The target was an ArsR family transcriptional regulator from Pseudomonas veronii.

Target sequence: MTDPMNPITLFKCLADDTRTKITMLVVSEGELCVCELTAALEMNQPKISRHLALLRSAGLLMDRRQGQWVYYRLNPDLPAWVTAVLKEVVDANQQWLETETKRLCAMNDRPINQAVCS

Starting nanobody, numbered sequentially along the chain: QVQLVESGGGLVQAGGSLRLSCAASGRTDLIVVMGWFRQAPGKERESVAAIRWLGGRTHYADSVKGRFTISRDNSKNTVYLQMNSLKPEDTAVYYCAANTYSVSTDEPSYDYWGQGTQVTVSS

Modelled complex:
Amino acid sequence: MTDPMNPITLFKCLADDTRTKITMLVVSEGELCVCELTAALEMNQPKISRHLALLRSAGLLMDRRQGQWVYYRLNPDLPAWVTAVLKEVVDANQQWLETETKRLCAMNDRPINQAVCS
Amino acid sequence: QVQLVESGGGLVQAGGSLRLSCAASGRTDLIVVMGWFRQAPGKERESVAAIRWLGGRTHYADSVKGRFTISRDNSKNTVYLQMNSLKPEDTAVYYCAANTYSVSTDEPSYDYWGQGTQVTVSS
């Protein structure tokens, strides 16, 4: 079991530009590897990895390993209200992540072959 | 676990229209992309259209672009495939599929599948 998620824990965890963008990108994309996040945010891997560790420690994200890839996704055991809040934020703020989403869609070395990028 | 149920298939004359529906139930909160696939006799199953669950961005195969429209009803956990200007080569079993991992359109990325609905377009 992860730590209990309450509103203060959630909002404190997301009171950072980078962590909020990471979380919103993961919610929108389902799962992302560190390489995808570094490309989307144009940040170096050590910085991205530190933010991911904080998000995982808070119980918001979880990692999954497949071969040499480590993917991060929203913790499926989160309370429904947390998931609903995050999805509403993403749905209402699509334009805020437009640049990052375009960088993801332009990546040549993503683990997936083709994505819904419209 | 996600369950998908297609409906709306049938027989139609060339140039006609059909609308397929796919109702999702269960852990629909996990869905990232919904897609339609089709398989004609003797052919491999191919992607037709896909839609992101959040934001509604879409992807279409070249063979159906401009004729087919995928959409989602926000309130019903249902996706639709509006098929216009149907041709005999659109004859196939149409499958609804859900990808709960990523925004990939690749067939192996879809982990939940409906049983399919037959669409037959007569010339």
């Amino acid at each position: 079991m992860t730590d209990p998620m309450n509103p203060i824990t959630l909002f404190k965890c997301l009171a950072d530009d980078t962590r909020t963008k990471i979380t919103m990108l993961v919610v929108s994309e389902g799962e992302l590897c560190v390489c995808e996040l570094t490309a989307a945010l144009e940040m170096n891997q050590p910085k991205i990895s530190r933010h991911l560790a904080l998000l995982r420690s808070a119980g918001l994200l979880m990692d999954r390993r497949q071969g040499q890839w480590v993917y991060y996704r929203l913790n499926p055991d989160l309370p429904a209200w947390v998931t609903a809040v995050l999805k509403e934020v993403v749905d209402a703020n699509q334009q805020w992540l437009e640049t990052e989403t375009k960088r993801l869609c332009a990546m040549n070395d993503r683990p997936i072959n083709q994505a819904v990028c419209s | 676990q996600v369950q998908l149920v297609e409906s709306g298939g049938g027989l139609v004359q060339a140039g006609g229209s059909l609308r397929l529906s796919c109702a999702a139930s269960g852990r629909t909160d996990l869905i990232v992309v919904m897609g339609w696939f089709r398989q004609a006799p003797g052919k491999e199953r191919e992607s037709v259209a896909a839609i992101r669950w959040l934001g509604g961005r879409t992807h279409y195969a070249d063979s159906v672009k401009g004729r087919f429209t995928i959409s989602r009803d926000n309130s019903k956990n249902t996706v639709y495939l509006q098929m216009n200007s149907l041709k005999p080569e659109d004859t196939a079993v149409y499958y609804c599929a859900a990808n709960t991992y990523s925004v990939s359109t690749d067939e192996p990325s879809y982990d939940y599948w409906g049983q399919g609905t037959q669409v037959t377009v007569s010339s």

All structures and outcomes here were computed predictions of the interface, not measurements.

The first mutant swapped L to W at position 30 and V to N at position 32, both in the binder's CDR1. Per the model, this probably impaired recognition severely. L30 had only grazed the target, while V32 had rested against target G30. The mutant could not be placed reliably, so either tryptophan's bulk or asparagine's polarity may have been the problem.

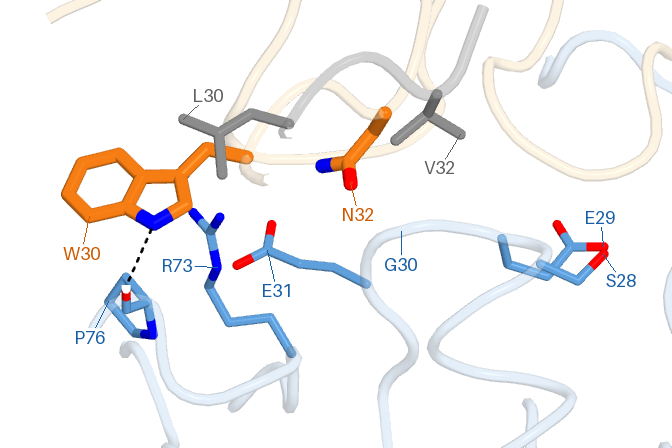
L to W at position 30 and V to N at position 32 near target G30 and P76, with old side chains gray, new ones orange and target residues blue. Here and below, any dashes link polar atoms that lie close in one sampled model; a bond that most other predictions lack is treated as absent in the text.

The starting design remained the template, the best so far, and next received V to T at position 32, R to Y at position 52 and V to N at position 103. Predicted affinity fell sharply, and no trustworthy complex emerged. In CDR2, R52 had formed a salt bridge with target E29 and hydrogen bonds with target S28 and V116. Tyrosine cannot replace that charge, a plausible cause, although both valines had also touched the target.

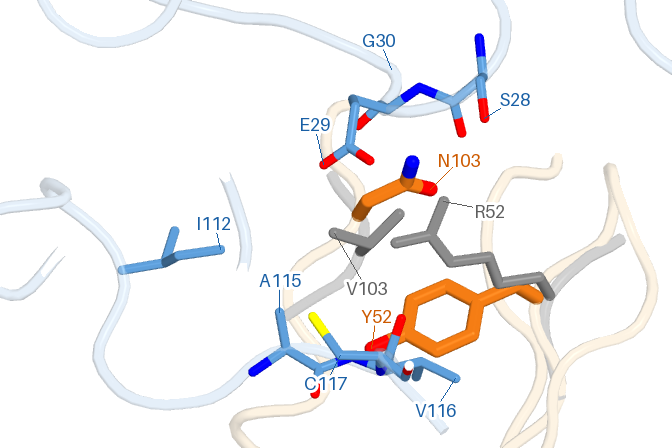
R to Y at position 52 and V to N at position 103, overlaid on the earlier pose near target S28, E29 and V116.

With Y to I at position 101 and S to V at position 104, both in CDR3, the binder was expected to bind far more weakly than the template. Y101 had paired its backbone with target E31, and S104 had hydrogen-bonded to the backbone of target Q114. Beta-branched, nonpolar side chains may have disturbed these bonds, but the mutant's placement was too uncertain to tell.

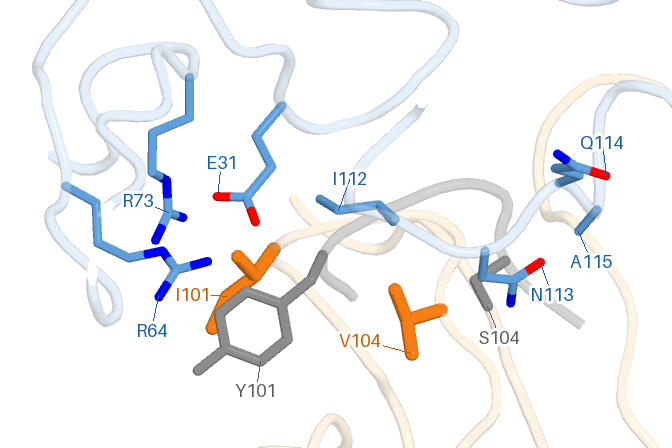
Y to I at position 101 and S to V at position 104 near target E31, I112 and Q114.

According to the model, swapping D to T at position 29, L to F at position 54 and T to P at position 58 probably damaged recognition badly. L54 had nestled against target K87 and V90, and the backbone of D29 had bonded to that lysine. No dependable pose showed whether the larger ring, proline's rigidity or the lost charge mattered.

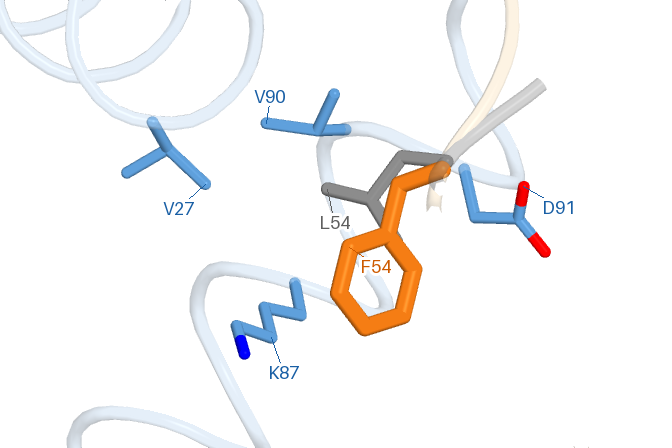
L to F at position 54, overlaid on the earlier pose near target K87 and V90.

Swapping T to Y at position 100 and S to T at position 104 lowered predicted affinity. Position 100 lost its backbone hydrogen bond to target R73, and position 104 let go of target I112 and Q114. The binder's T105 also lost its backbone pairing with target Q114, suggesting that CDR3 had loosened.

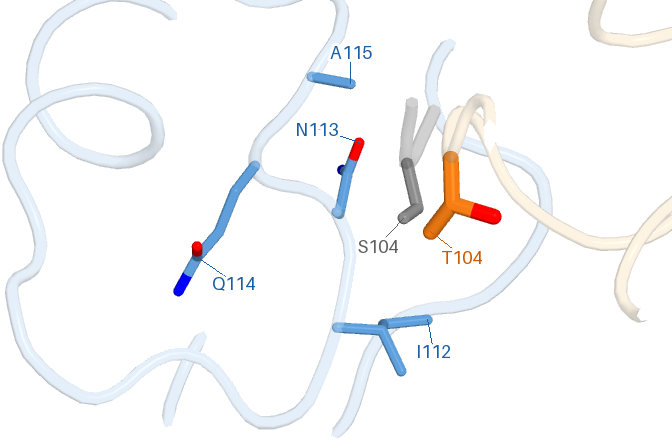
S to T at position 104 beside target I112, N113 and Q114.

A mutant with R to M at position 57 and S to I at position 102 was predicted to bind much more weakly than the template. R57 had leaned on target S118, and S102 had only skimmed the surface. These light contacts did not explain the loss, and the mutant had no reliable pose.

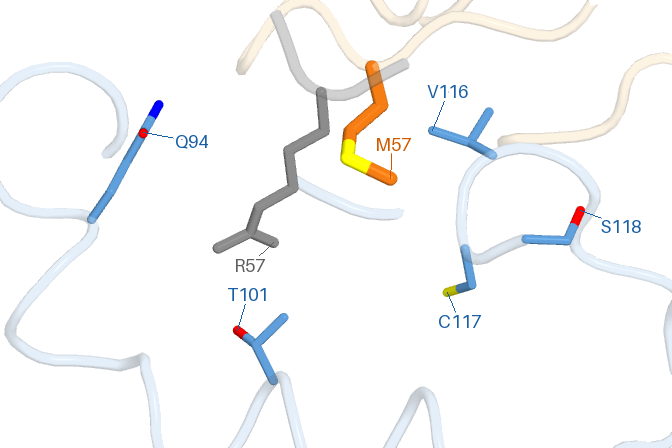
R to M at position 57 near target V116, C117 and S118.

Per the model, R to N at position 57 with Y to R at position 101 probably enhanced recognition. R101 kept the backbone pairing with target E31 and added a salt bridge to it, despite lying near the positive target R64. N57 made little contact, so the salt bridge seemed the likelier cause, though neither swap was tested alone. This mutant became the template.

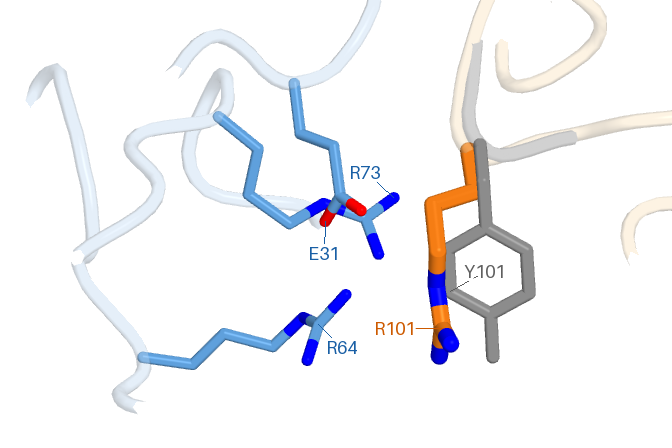
Y to R at position 101 among target E31, R64 and R73.

On this template, L to P at position 54 and S to T at position 104 cut computed affinity steeply, leaving no credible pose. Proline may have bent CDR2 and removed leucine's contact with target K87 and V90. Threonine added a methyl group where serine had fitted against target I112.

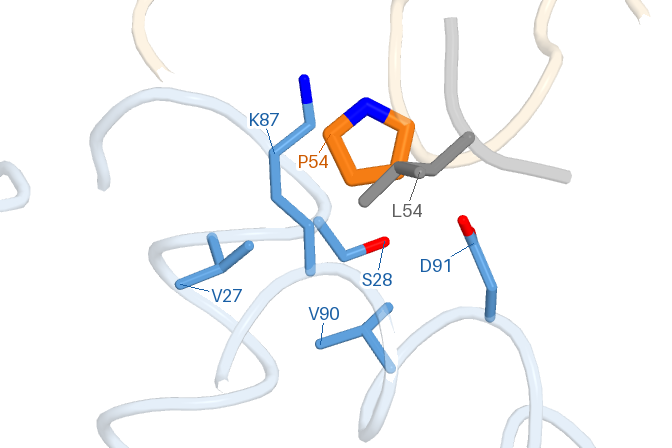
L to P at position 54 near target K87, V90 and D91.

With D to N at position 29 and L to R at position 30, modelled binding was far weaker than the template's. The binder shifted, with N29 bonding to target P76 instead of K87, and the backbone of R30 to target R73. Other contacts formed too, but the binder's V33 lost its packing and R52 its hydrogen bond with target V116, apparently a poor exchange.

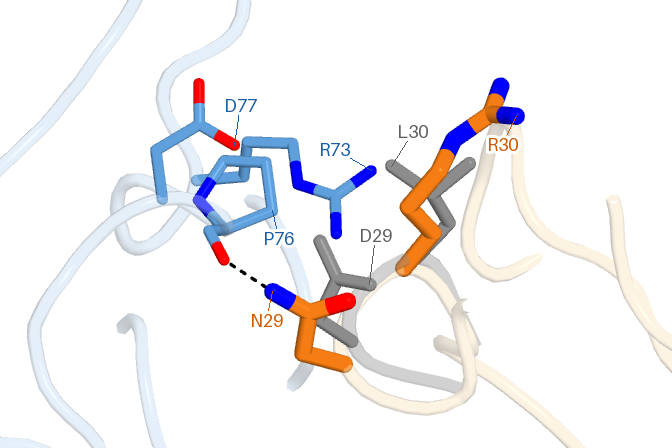
D to N at position 29 and L to R at position 30 near target R73 and P76, with the old binder overlaid on the new pose.

The model indicated that N to R at position 57, R to Y at position 101 and S to G at position 104 probably impaired recognition. Restoring tyrosine removed the salt bridge to target E31, while glycine had no side chain to rest on target I112. Either loss could have contributed.

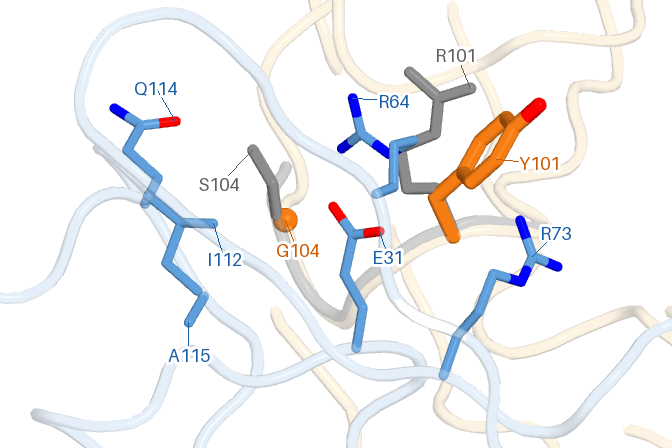
R to Y at position 101 and S to G at position 104 near target E31, R73 and I112.

Swapping V to T at position 103 and D to N at position 106 reduced predicted affinity. T103 kept the backbone pairing with target V116 but lost that with target E29, along with packing against target A115. The uncharged N106 no longer hydrogen-bonded to target N113.

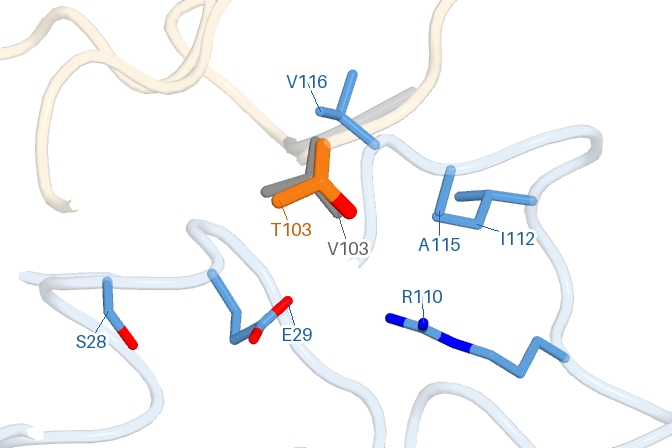
V to T at position 103 near target E29, A115 and V116.

With V to L at position 33, V to T at position 103 and T to V at position 105, the binder was expected to bind more strongly than the template. The longer L33 still touched target V116, and V105 packed against target Q114 while preserving their backbone pairing. The binder's R27 and D29 gained hydrogen bonds to target L78 and T83, respectively. Because T103 had also appeared in the preceding, weaker mutant, its accompanying swaps probably made the difference. All three were carried into the new template.

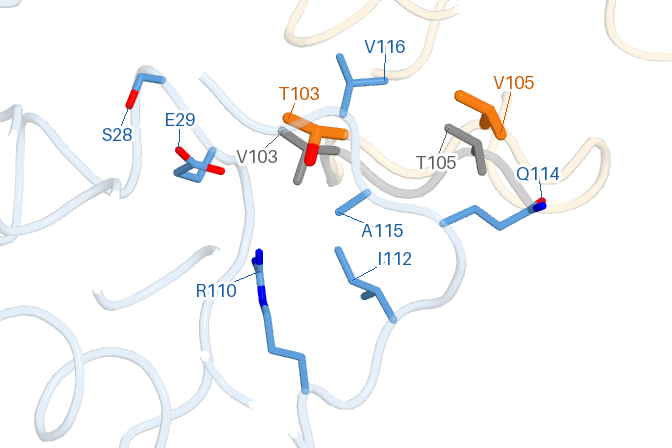
V to T at position 103 and T to V at position 105 near target E29, Q114 and V116.

Per the model, R to Q at position 52 and L to H at position 54 probably harmed recognition greatly. No reliable complex was found. Glutamine could not keep the salt bridge to target E29, and the more polar histidine may have suited target V90 and the hydrocarbon stem of target K87 less well than leucine.

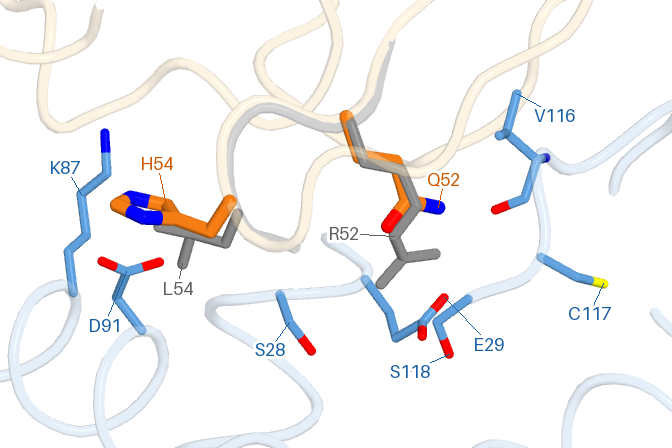
R to Q at position 52 and L to H at position 54, overlaid on the earlier pose near target E29 and K87.

Together, N to H at position 57, S to H at position 102 and S to W at position 104 lowered computed affinity drastically. H102 reached target E31 and Y71, while W104 lay against target P111, I112 and A115 but gave up serine's hydrogen bond to the backbone of target N113. With so much new packing, the contacts did not readily explain the drop.

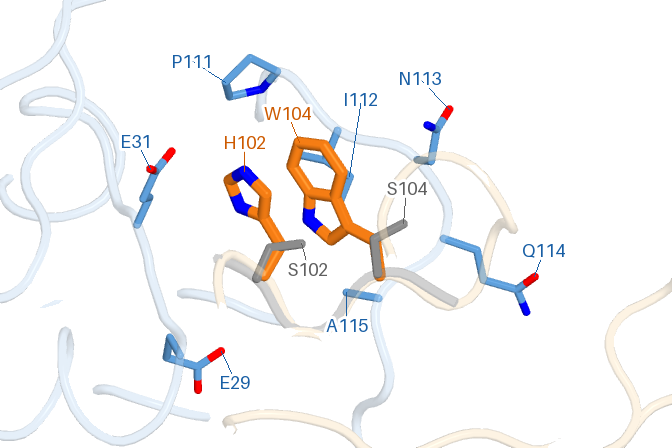
S to H at position 102 and S to W at position 104 near target E31, P111 and I112.

A mutant with L to I at position 33 and R to L at position 101 was predicted to bind far more weakly than the template. Isoleucine, which branches closer to the backbone, lost steady contact with target V116, as did the binder's H59. L101 kept its backbone pairing with target E31 but lost the packing and salt bridge, so both shape and charge may have mattered.

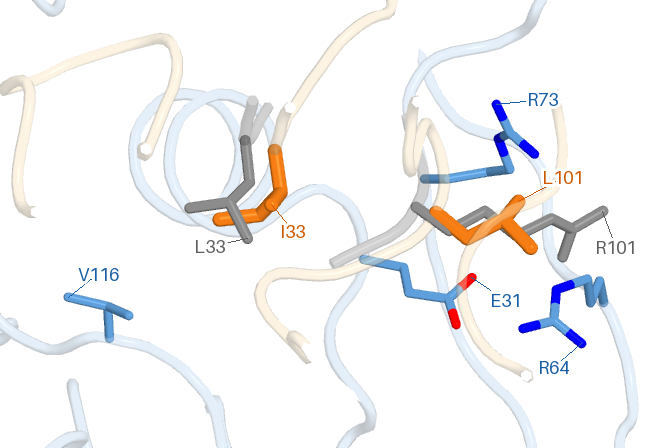
L to I at position 33 and R to L at position 101 near target V116 and E31.

In the model, H to Y at position 59, T to K at position 103 and S to R at position 104 probably impaired recognition severely. K103 gained a salt bridge to target E29 and extra contact with target V116, but R52 lost its hydrogen bond to that valine and Y59 scarcely reached it. R104 lost the bond to target N113. The lysine may have competed with R52 for the same partners.

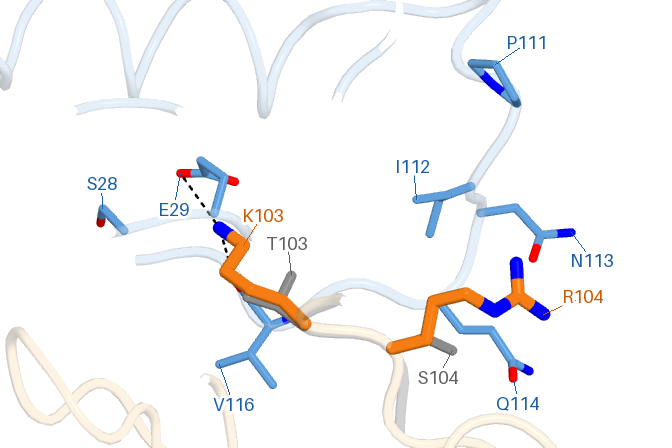
T to K at position 103 and S to R at position 104 near target E29, I112 and V116.

Swapping S to K at position 102 and S to E at position 104 left predicted affinity about unchanged. E104 hydrogen-bonded to the backbones of target N113 and Q114, and K102 lay against target E31 and Y71. However, R101 lost its salt bridge to target E31, perhaps cancelling those gains. The template was retained.

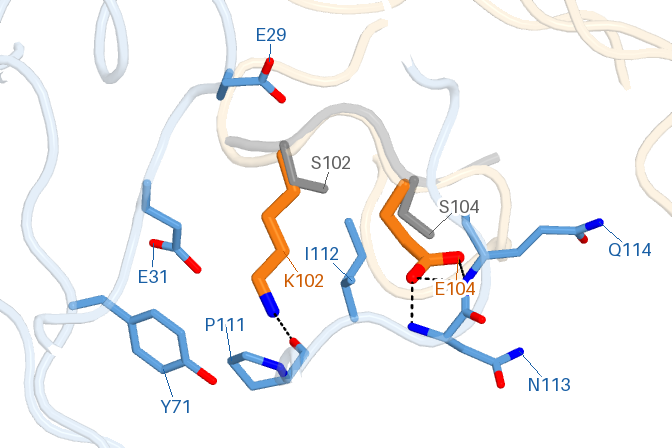
S to K at position 102 and S to E at position 104 near target E31, Y71, N113 and Q114.

The best design overall thus carried L33, N57, R101, T103 and V105. It was predicted to bind far better than the starting nanobody, with a confidently modelled interface.

Final sequence: QVQLVESGGGLVQAGGSLRLSCAASGRTDLIVLMGWFRQAPGKERESVAAIRWLGGNTHYADSVKGRFTISRDNSKNTVYLQMNSLKPEDTAVYYCAANTRSTSVDEPSYDYWGQGTQVTVSS

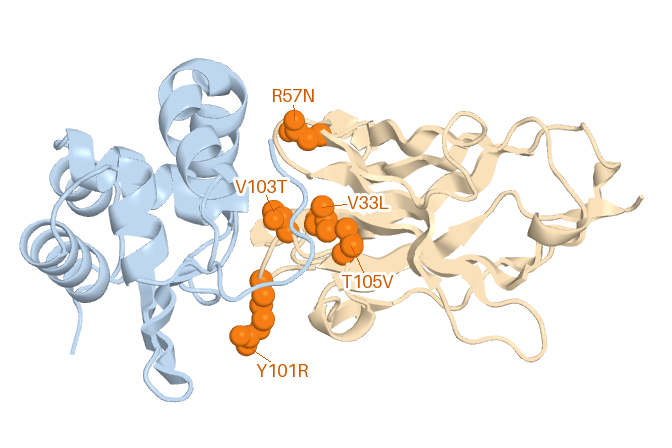
The final complex, with the target pale blue, the binder pale orange and side chains that differ from the start as orange spheres.

For this target, the predictions favored arginines at binder positions 52 and 101, facing the acidic target E29 and E31. They also favored aliphatic packing, with L33 on target V116, L54 on target K87 and V90, and V32 on target G30. In CDR3, compact T103 and V105 paired their backbones with target V116 and Q114, while in CDR1, R27 and D29 supplied hydrogen bonds. Serines suited positions 102 and 104, although lysine and glutamate together did about as well.

Since swaps always came in groups, these preferences remained inferences. The predictions argued against removing either glutamate-facing arginine, replacing L30 or L54, or putting a beta-branched, aromatic or positive side chain at position 104. They favored adding contacts while keeping the established salt bridges and the grip on target V116.